# Nanobody substitutions against a MoaD/ThiS family protein

The target is a MoaD/ThiS family protein from Alteromonadaceae; the sequence shown may be one domain of it.

Target sequence: MATVKFFASVREQLHTSEVAVSIHEMTGETSATVTELVTGMIKDDEKWQLLSAEHLLVAVNQTMSSRDTVIKDSDEIAFFPAVTGG

Starting nanobody: QVQLVESGGGLVQAGGSLRLSCAASGSPSHSDWEGWYRQAPGKERELVAAIISDGYPLYADSVKGRFTISRDNAKNTVYLQMNSLKPEDTAVYYCNFLFDPNSKNPFDVKFYWGKGTPVTVSS

Folding the sequences together gives this model.
């Protein structure tokens, strides 16, 4: 199971701080990109559509990452809003 | 008025360690983003490490496993422990805090930057 964590406004909007997800069950593969994980989550429940927002950043195992980053079960994926301003 | 003061930079040999500090004054007791960035000559400023809400740490891939970010809430100070330093870590290091005192207006979010502390890692 991978751990998906939500911070700041993402956590507030989803009313959930984290969920456990099977990469294999969500994507049909032993590994997937973050994009593929989100696509699988949305197919399971449309509430996850929020995670597709372009302004949300992602980290994998506490490392700043991209949506193309490959993940597997046992990984930790964090979603948080982009830091913007002057 | 928020002020950020970096300290702890200097000259160190490759393989060595430094601990950078970023002390905040005039700020709220918490922040939603507290980060360290660096800029080497001729390069763009890049994220090194940050603490986001709830104290969750984030790292650039190039420093993961070598650097540790931490916060002392009592001192309102953020630290960057830099171990196993390499010549490519040579840069001016800047701390950056984001304060969101009220989520009702997302355009009121303010960034604060320190003046920078230089780090030179000799081979």
């Amino acid at each position: 199971m991978a751990t998906v964590k939500f911070f700041a406004s993402v956590r507030e909007q989803l009313h959930t701080s984290e969920v456990a997800v099977s990469i294999h069950e969500m994507t049909g593969e032993t590994s997937a990109t973050v994009t593929e994980l989100v696509t699988g989550m949305i197919k399971d429940d449309e509430k996850w559509q929020l995670l597709s927002a372009e302004h949300l950043l992602v980290a994998v195992n506490q490392t700043m990452s991209s949506r193309d980053t490959v993940i597997k079960d046992s990984d930790e994926i964090a979603f948080f809003p982009a830091v913007t301003g002057g | 008025q928020v002020q950020l003061v970096e300290s702890g930079g200097g000259l160190v040999q490759a393989g060595g360690s430094l601990r950078l500090s970023c002390a905040a004054s005039g700020s709220p007791s918490h922040s939603d983003w507290e980060g360290w960035y660096r800029q080497a000559p001729g390069k763009e400023r890049e994220l090194v490490a940050a603490i986001i809400s709830d104290g969750y740490p984030l790292y650039a891939d190039s420093v993961k496993g070598r650097f540790t970010i931490s916060r002392d809430n009592a001192k309102n100070t953020v630290y960057l422990q830099m171990n196993s330093l390499k010549p490519e870590d040579t840069a001016v290091y800047y701390c950056n805090f984001l304060f969101d005192p009220n989520s009702k207006n997302p355009f009121d979010v303010k960034f604060y930057w320190g003046k920078g502390t230089p780090v030179t890692v000799s081979s």

None of these proteins has been made or tested; the structures and the binding effects alike are computed predictions. Binder residues are numbered straight along the chain shown, not by an antibody scheme.

## Leu58Val + Val109Glu

The first mutant changes Leu58 in CDR2 to valine and Val109 in CDR3 to glutamate. Its interface is predicted to be better than that of the starting design, so it becomes the incumbent.

The contacts don't explain the gain. Leu58 rests against target Met64 and Phe80, and so does the smaller Val58. Residue 109 has no steady contact with the target before or after. With both substitutions made together, neither can be credited.

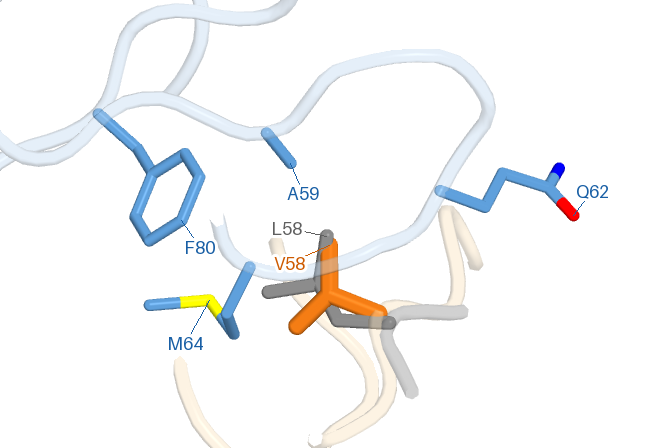
Close-up of Leu58Val, with the old side chain in gray, the new one in orange and target residues Ala59, Gln62, Met64 and Phe80 in blue. Each close-up shows one of several predicted models, with close polar atoms joined by dashes; the text counts only contacts that most of the models share.

## Ser53Gly + Asn102Tyr

Next, Ser53 in CDR2 becomes glycine and Asn102 in CDR3 becomes tyrosine. On this prediction, the pair would make binding no different, and the incumbent stays.

Ser53 only grazes target Phe7, Ala8 and Arg11, and Gly53 keeps just a light touch on Phe7. Tyr102 brushes target Glu12, where Asn102 had no steady contact. Little is lost and little gained, which probably accounts for the tie.

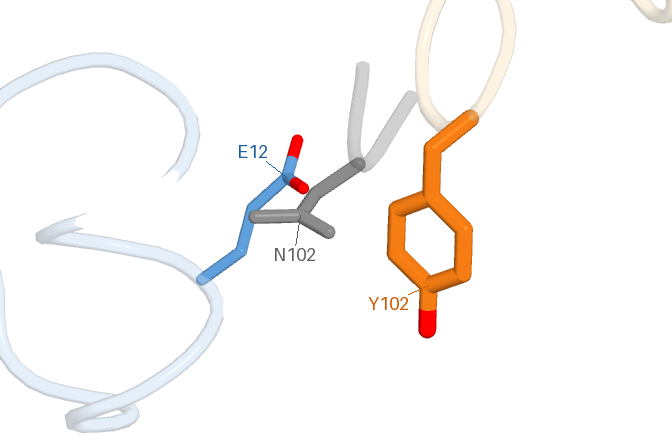
Close-up of Asn102Tyr near target Glu12, with the old binder laid onto the new pose.

## Tyr56Glu + Phe111Leu

This mutant puts glutamate at Tyr56 in CDR2 and leucine at Phe111 in CDR3. Binding-wise, it is predicted to be severely impaired, so it is dropped.

In the incumbent, Tyr56 lies against target Phe7, Gln62, Glu76 and Ala78 and hydrogen-bonds to Glu76. Glu56 forms a salt bridge with target Lys5 and still meets Phe7, but it also sits close to Glu76, a like charge. That repulsion is a plausible cause. Leu111 keeps target Val83 but loses Thr84 and Gly85, so the blame may be shared.

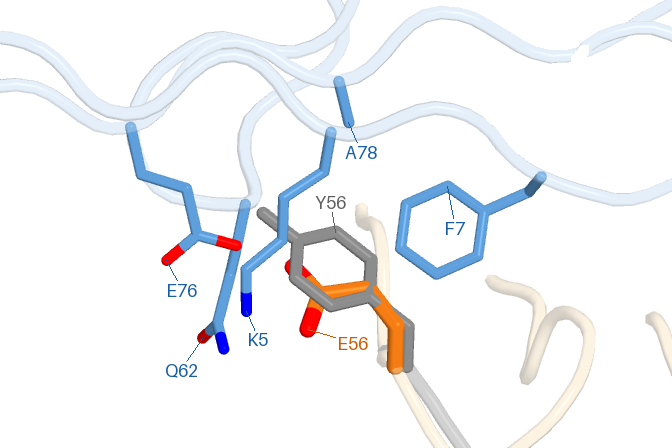
Close-up of Tyr56Glu with target residues Lys5, Phe7, Gln62, Glu76 and Ala78.

## Ser53Trp + Tyr56Lys

Here Ser53 becomes tryptophan and Tyr56 becomes lysine, both in CDR2. Against this target the combination is predicted to be strongly unfavorable, and the incumbent is kept.

The model can't settle on how this mutant sits, so its new contacts can't be read. What is at stake is clearer: the tyrosine's broad contact and its hydrogen bond to target Glu76. A much bulkier residue at 53 may also be hard to fit, but nothing here separates the two substitutions.

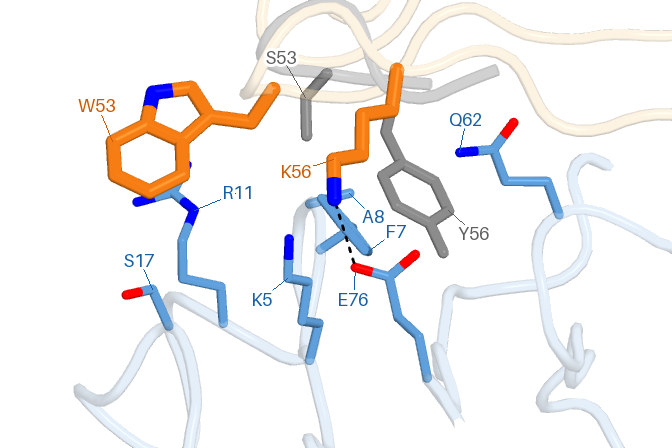
Close-up of Ser53Trp and Tyr56Lys with target residues including Lys5, Phe7, Arg11, Gln62 and Glu76.

## Val58Trp + Asn102Ser

Now Val58 becomes tryptophan and Asn102 becomes serine. With these changes, the target is predicted to be bound far worse than by the incumbent, which remains in place.

Again the model gives no trustworthy placement. Val58 is a small side chain resting on target Met64 and Phe80, and tryptophan is far larger, so crowding is a reasonable suspicion. Asn102 has no steady contact to lose, though its replacement was not tried separately.

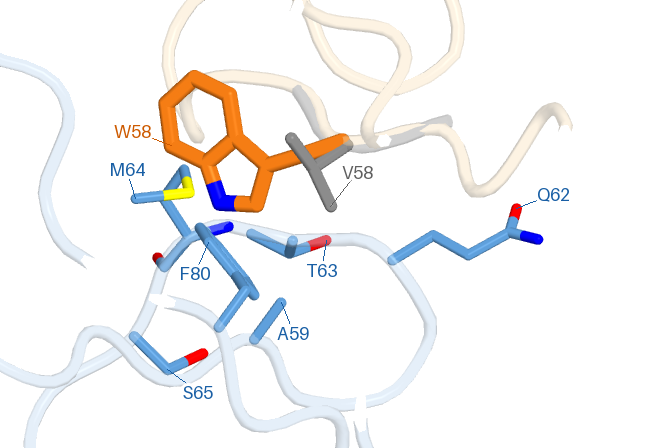
Close-up of Val58Trp, laid onto the earlier design's pose, with target residues Ala59, Gln62, Met64 and Phe80 among those drawn.

## Val58Ile + Tyr59Ile

This mutant places isoleucine at both Val58 and Tyr59 in CDR2. Its interface is predicted to be about equal to the incumbent's, so nothing is carried forward.

Ile58 keeps target Met64 and Phe80 and adds Ala59. Residue 59 holds the target through backbone-to-backbone hydrogen bonds with Gln62 and Met64, and these survive the loss of the tyrosine ring. That persistence fits the small effect, since the bonds don't rely on the side chain.

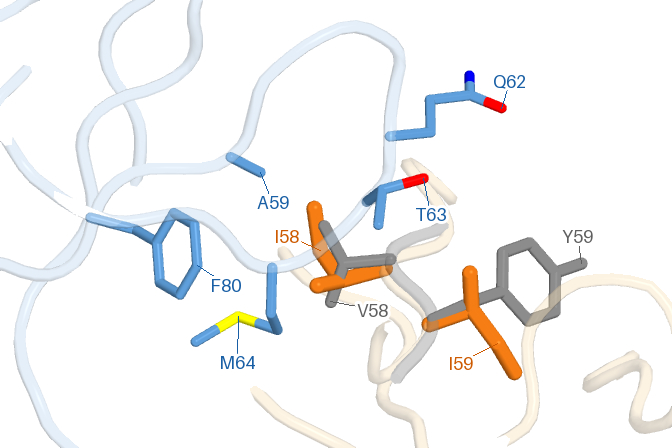
Close-up of Val58Ile and Tyr59Ile with target residues Ala59, Gln62, Thr63, Met64 and Phe80.

## Trp33Met + Ser53Glu

Trp33 in CDR1 becomes methionine and Ser53 becomes glutamate. On this prediction, the pair would make binding stronger, and the mutant is the new incumbent.

Trp33 touches target Phe80 and Val83; Met33 keeps only Phe80. Glu53 does much more than the serine did: it rests on target Phe7, hydrogen-bonds to the backbone of Ala8 and forms a salt bridge with Arg11. Opposite charges meeting at Arg11 are the likeliest source of the gain, though no variant separates this from the change at 33. Nearby, the binder's Tyr37 also picks up Val83.

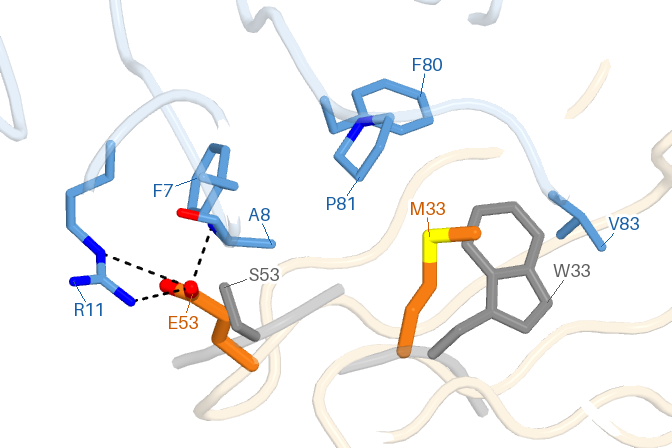
Close-up of Trp33Met and Ser53Glu with target residues Phe7, Ala8, Arg11, Phe80, Pro81 and Val83.

## Tyr56Ile + Asn96Asp

Tyr56 becomes isoleucine and Asn96 in CDR3 becomes aspartate. Binding-wise, this mutant is predicted to be much worse than the incumbent and goes no further.

Ile56 retains only target Phe7, losing Gln62, Ala78 and both the contact and the hydrogen bond with Glu76. A purely aliphatic side chain can't make that bond, which probably hurts. Asp96 still sits against target Val83, as the asparagine did, so the visible losses center on 56, but the pairing leaves some doubt.

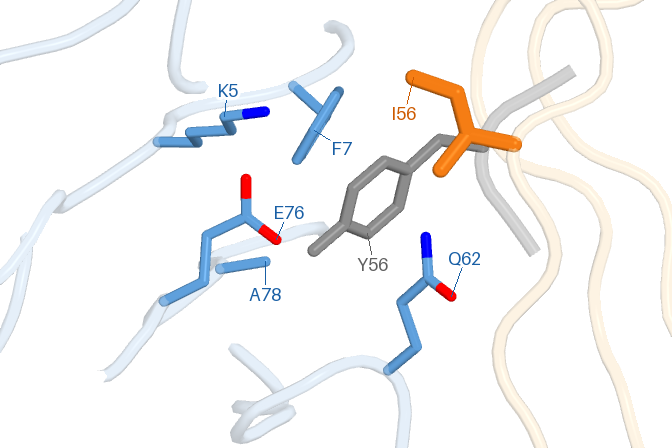
Close-up of Tyr56Ile with target residues Lys5, Phe7, Gln62, Glu76 and Ala78.

## Pro57Thr + Pro101Phe

Two prolines change: Pro57 in CDR2 to threonine and Pro101 in CDR3 to phenylalanine. The predicted effect against the target is nil, and the incumbent holds.

Pro57 rests on target Gln62. Thr57 hydrogen-bonds to that same residue instead, through both its backbone and its side chain. Phe101 finds no steady contact, just like the proline. Elsewhere, the binder's Glu109 gains target Ser9 while Val58 loses Gln62. One kind of contact seems to stand in for another.

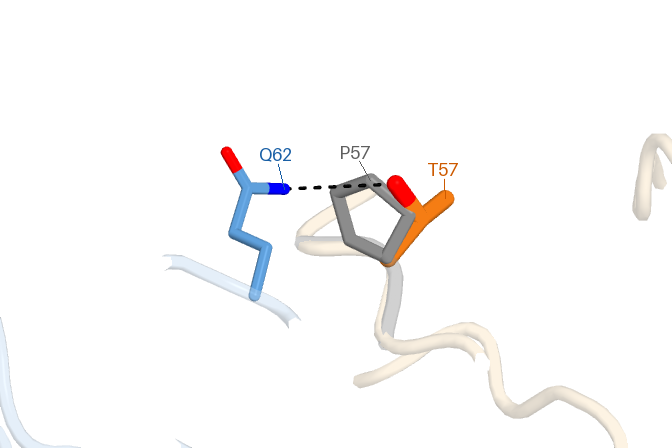
Close-up of Pro57Thr with target Gln62.

## Asn96Phe

This mutant carries a single substitution, phenylalanine at Asn96. It is predicted to bind the target about as well as the incumbent does, so the incumbent is unchanged.

Both the asparagine and the larger, aromatic phenylalanine rest on target Val83. The binder's Phe111 lets go of target Gly85 in the process. The extra ring appears to reach no new part of the target, which fits a neutral result.

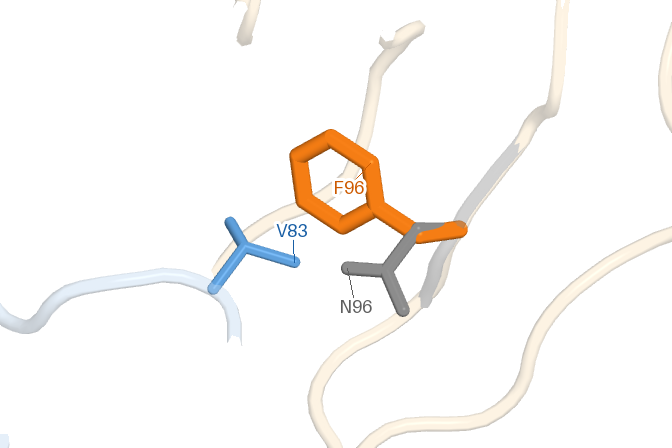
Close-up of Asn96Phe with target Val83.

## Tyr59His + Phe111Trp

Tyr59 becomes histidine and Phe111 becomes tryptophan. The interface is predicted to be roughly equal to the incumbent's, and neither change is kept.

His59 preserves the backbone hydrogen bonds to target Gln62 and Met64. Trp111 holds on to target Val83 but trades Thr84 and Gly85 for Ala82. The binder's Lys64 and Asn96 each lose a contact. One large aromatic replacing another at 111 probably changes little overall.

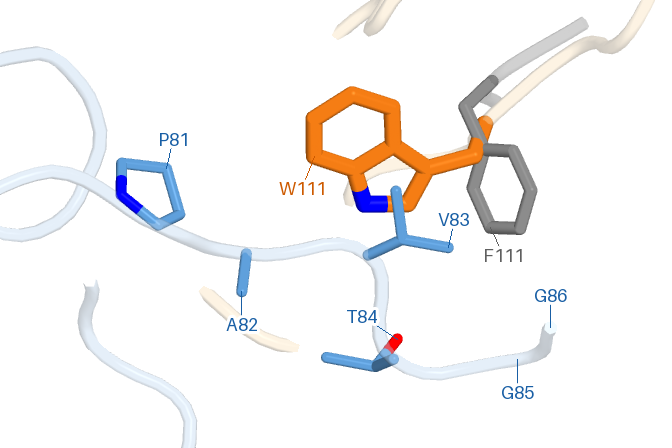
Close-up of Phe111Trp with target residues Pro81, Ala82, Val83, Thr84, Gly85 and Gly86.

## Asn102Lys + Phe111Ile

Asn102 becomes lysine and Phe111 becomes isoleucine. On this prediction, binding would be no different, and the incumbent stands.

In this incumbent Asn102 hydrogen-bonds to target Glu12, and Lys102 loses that contact despite its opposite charge. Ile111 keeps Val83 and Thr84 but gives up Gly85. Met33 gains Val83, which may help offset the losses.

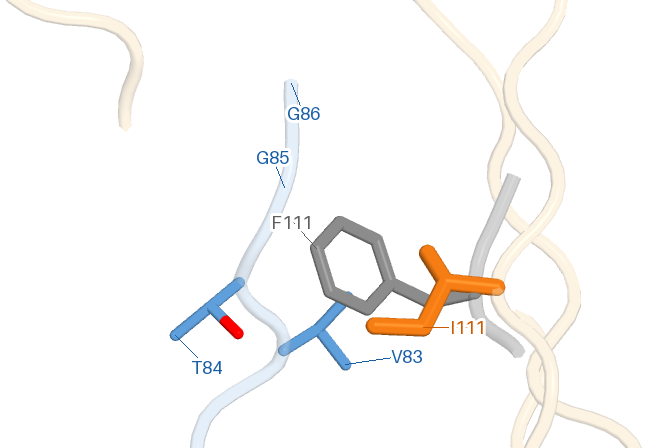
Close-up of Phe111Ile with target residues Val83, Thr84, Gly85 and Gly86.

## Ile52Phe

One substitution in CDR2: Ile52 becomes phenylalanine. Binding-wise, the mutant is predicted to be improved, and it takes over as the incumbent.

Both side chains rest on target Phe7 and Phe80, so the partners don't change. The likely difference is a larger, aromatic surface against two aromatic residues. Around it, Tyr56 gains target Lys5 but loses Ala78, Met33 loses Phe80, and Glu53 loses Phe7 while keeping its polar bonds to Ala8 and Arg11.

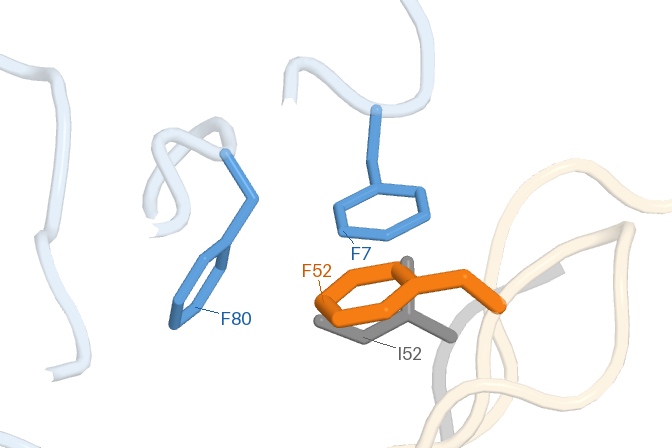
Close-up of Ile52Phe with target residues Phe7 and Phe80.

## Tyr56Leu + Tyr59Arg

Tyr56 becomes leucine and Tyr59 becomes arginine. The pair is predicted to be unfavorable against this target, so the incumbent stays.

Leu56 still covers target Phe7 and Gln62 and touches Glu76, but it loses Lys5 and cannot hydrogen-bond to Glu76. That missing bond is a likely cost. Arg59 keeps the backbone bonds, yet Lys64 of the binder loses its hydrogen bonds to target Asn61 and Thr63, so residue 59 isn't cleared.

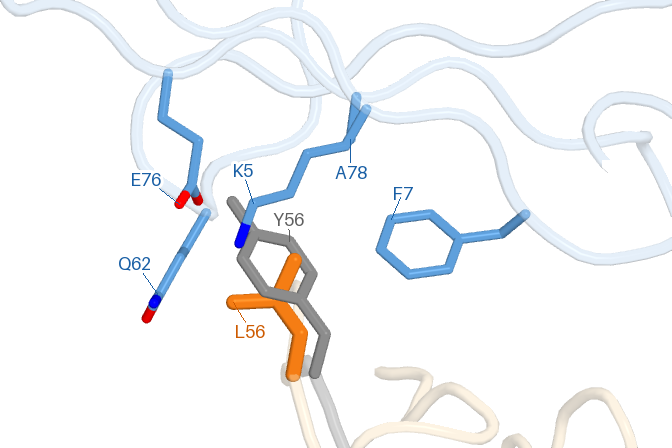
Close-up of Tyr56Leu with target residues Lys5, Phe7, Gln62, Glu76 and Ala78.

## Tyr56His + Tyr59Phe

This time Tyr56 becomes histidine and Tyr59 becomes phenylalanine. The target is predicted to be bound worse than by the incumbent, and the mutant is set aside.

His56 keeps target Phe7, Gln62 and the hydrogen bond to Glu76, losing only Lys5. Phe59 keeps its backbone bonds. The smaller ring at 56 may simply cover less, which would mean that the hydrogen bond alone isn't enough.

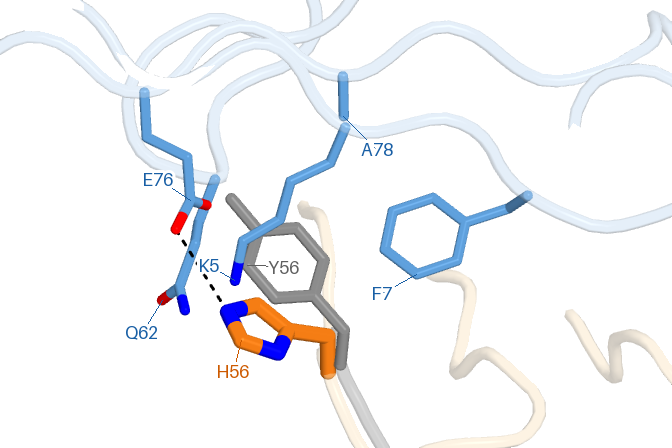
Close-up of Tyr56His with target residues Lys5, Phe7, Gln62, Glu76 and Ala78.

## Ala50Met

Ala50 in CDR2 becomes methionine, alone. The interface is predicted to be about equal to the incumbent's, which is retained.

Ala50 has no steady contact, and the longer Met50 merely skims target Val83. Met33 gains Pro81 and Asn96 gains Val83, but the binder's Glu109 ends up near target Glu12, a like charge that may cancel some of the benefit.

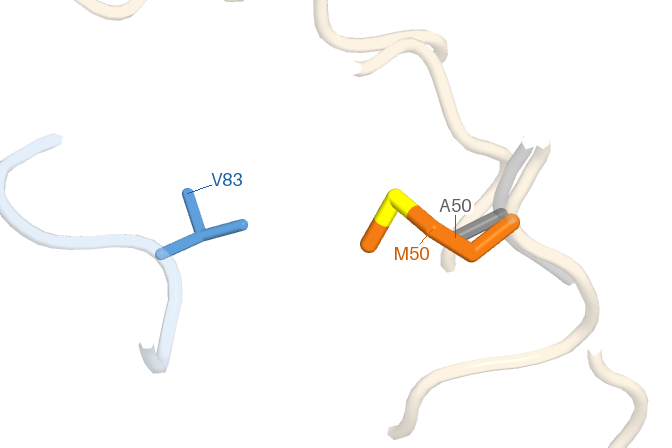
Close-up of Ala50Met with target Val83.

## Phe52Ala + Phe111Ser

Two phenylalanines are cut down: Phe52 to alanine and Phe111 to serine. On this prediction, binding would be weaker, so the incumbent remains.

Ala52 keeps target Phe7 but loses Phe80, and Ser111 has only a faint touch on Val83. Less hydrophobic surface is the probable reason, though this mutant can't say which position matters more. Met33 regains Phe80 and Leu98 gains Val83, evidently without making up the loss.

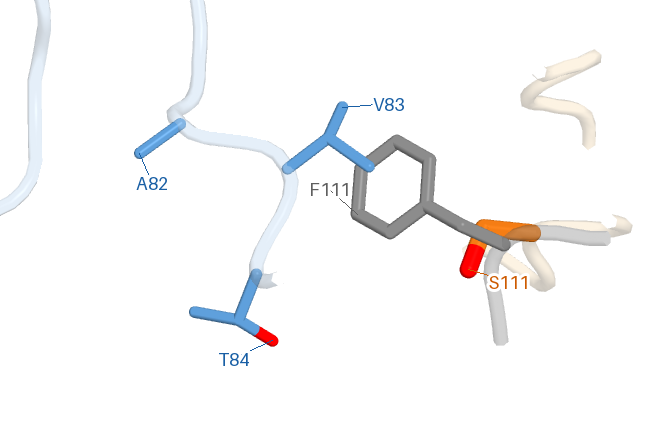
Close-up of Phe111Ser with target residues Ala82, Val83 and Thr84.

## Phe52Ala

The same alanine is now tested alone at Phe52. Binding-wise, the mutant is predicted to be impaired, and the incumbent is kept.

Once more target Phe80 is lost from residue 52 and Phe7 is kept. Since nothing else is changed, the loss of the large aromatic side chain is enough to weaken predicted binding. Tyr56 regains Ala78 and Met33 regains Phe80, but these don't compensate.

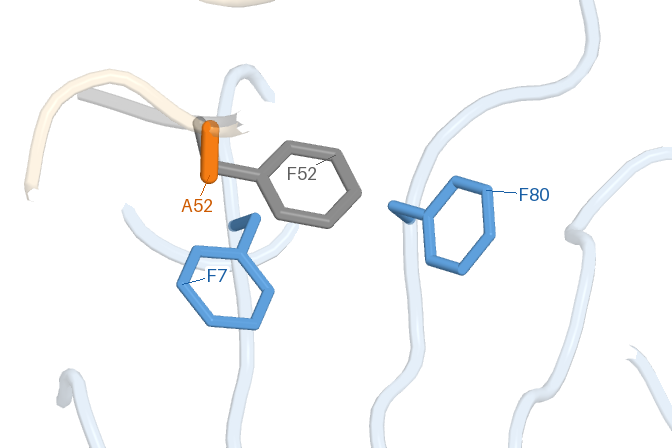
Close-up of Phe52Ala with target residues Phe7 and Phe80.

## The best design

The overall best is the Ile52Phe mutant, which also carries Trp33Met, Ser53Glu, Leu58Val and Val109Glu. It is predicted to bind far better than the starting design.

Final nanobody: QVQLVESGGGLVQAGGSLRLSCAASGSPSHSDMEGWYRQAPGKERELVAAIFEDGYPVYADSVKGRFTISRDNAKNTVYLQMNSLKPEDTAVYYCNFLFDPNSKNPFDEKFYWGKGTPVTVSS

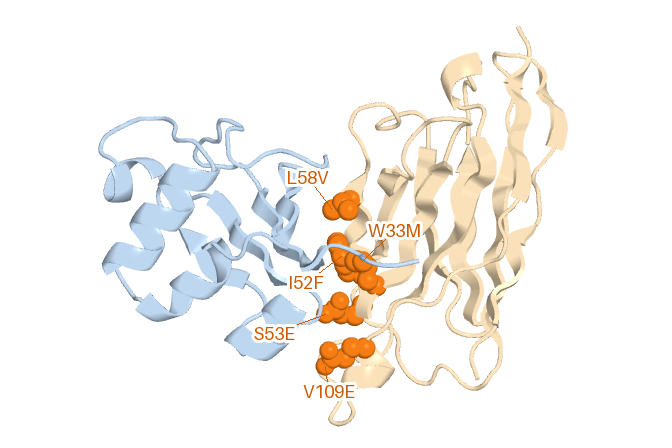
The whole final complex, with the target in pale blue, the binder in pale orange and the side chains that differ from the start as orange spheres.

## What this target wants from a binder

The predictions favor a CDR2-centered interface. Position 52 wants a large aromatic against target Phe7 and Phe80: phenylalanine beats both isoleucine and alanine in single-substitution comparisons. Position 56 favors tyrosine, which combines broad contact with a hydrogen bond to Glu76. Glutamate, lysine, isoleucine, leucine and histidine all come out worse there, though always alongside a second change.

At 53, an acidic side chain suits target Arg11, with the caveat that Glu53 arrived together with Met33. At 58, keep to modest aliphatics; tryptophan appears in a mutant that fares far worse. Position 59 works through its backbone, so its side chain looks fairly free, although arginine and phenylalanine were seen only in weaker pairs.

Position 111 tolerates tryptophan or isoleucine against Val83, while serine there is unproven. Positions 50 and 96 accept larger side chains without benefit. Above all, avoid shrinking 52, replacing Tyr56, or placing negative charge beside Glu76.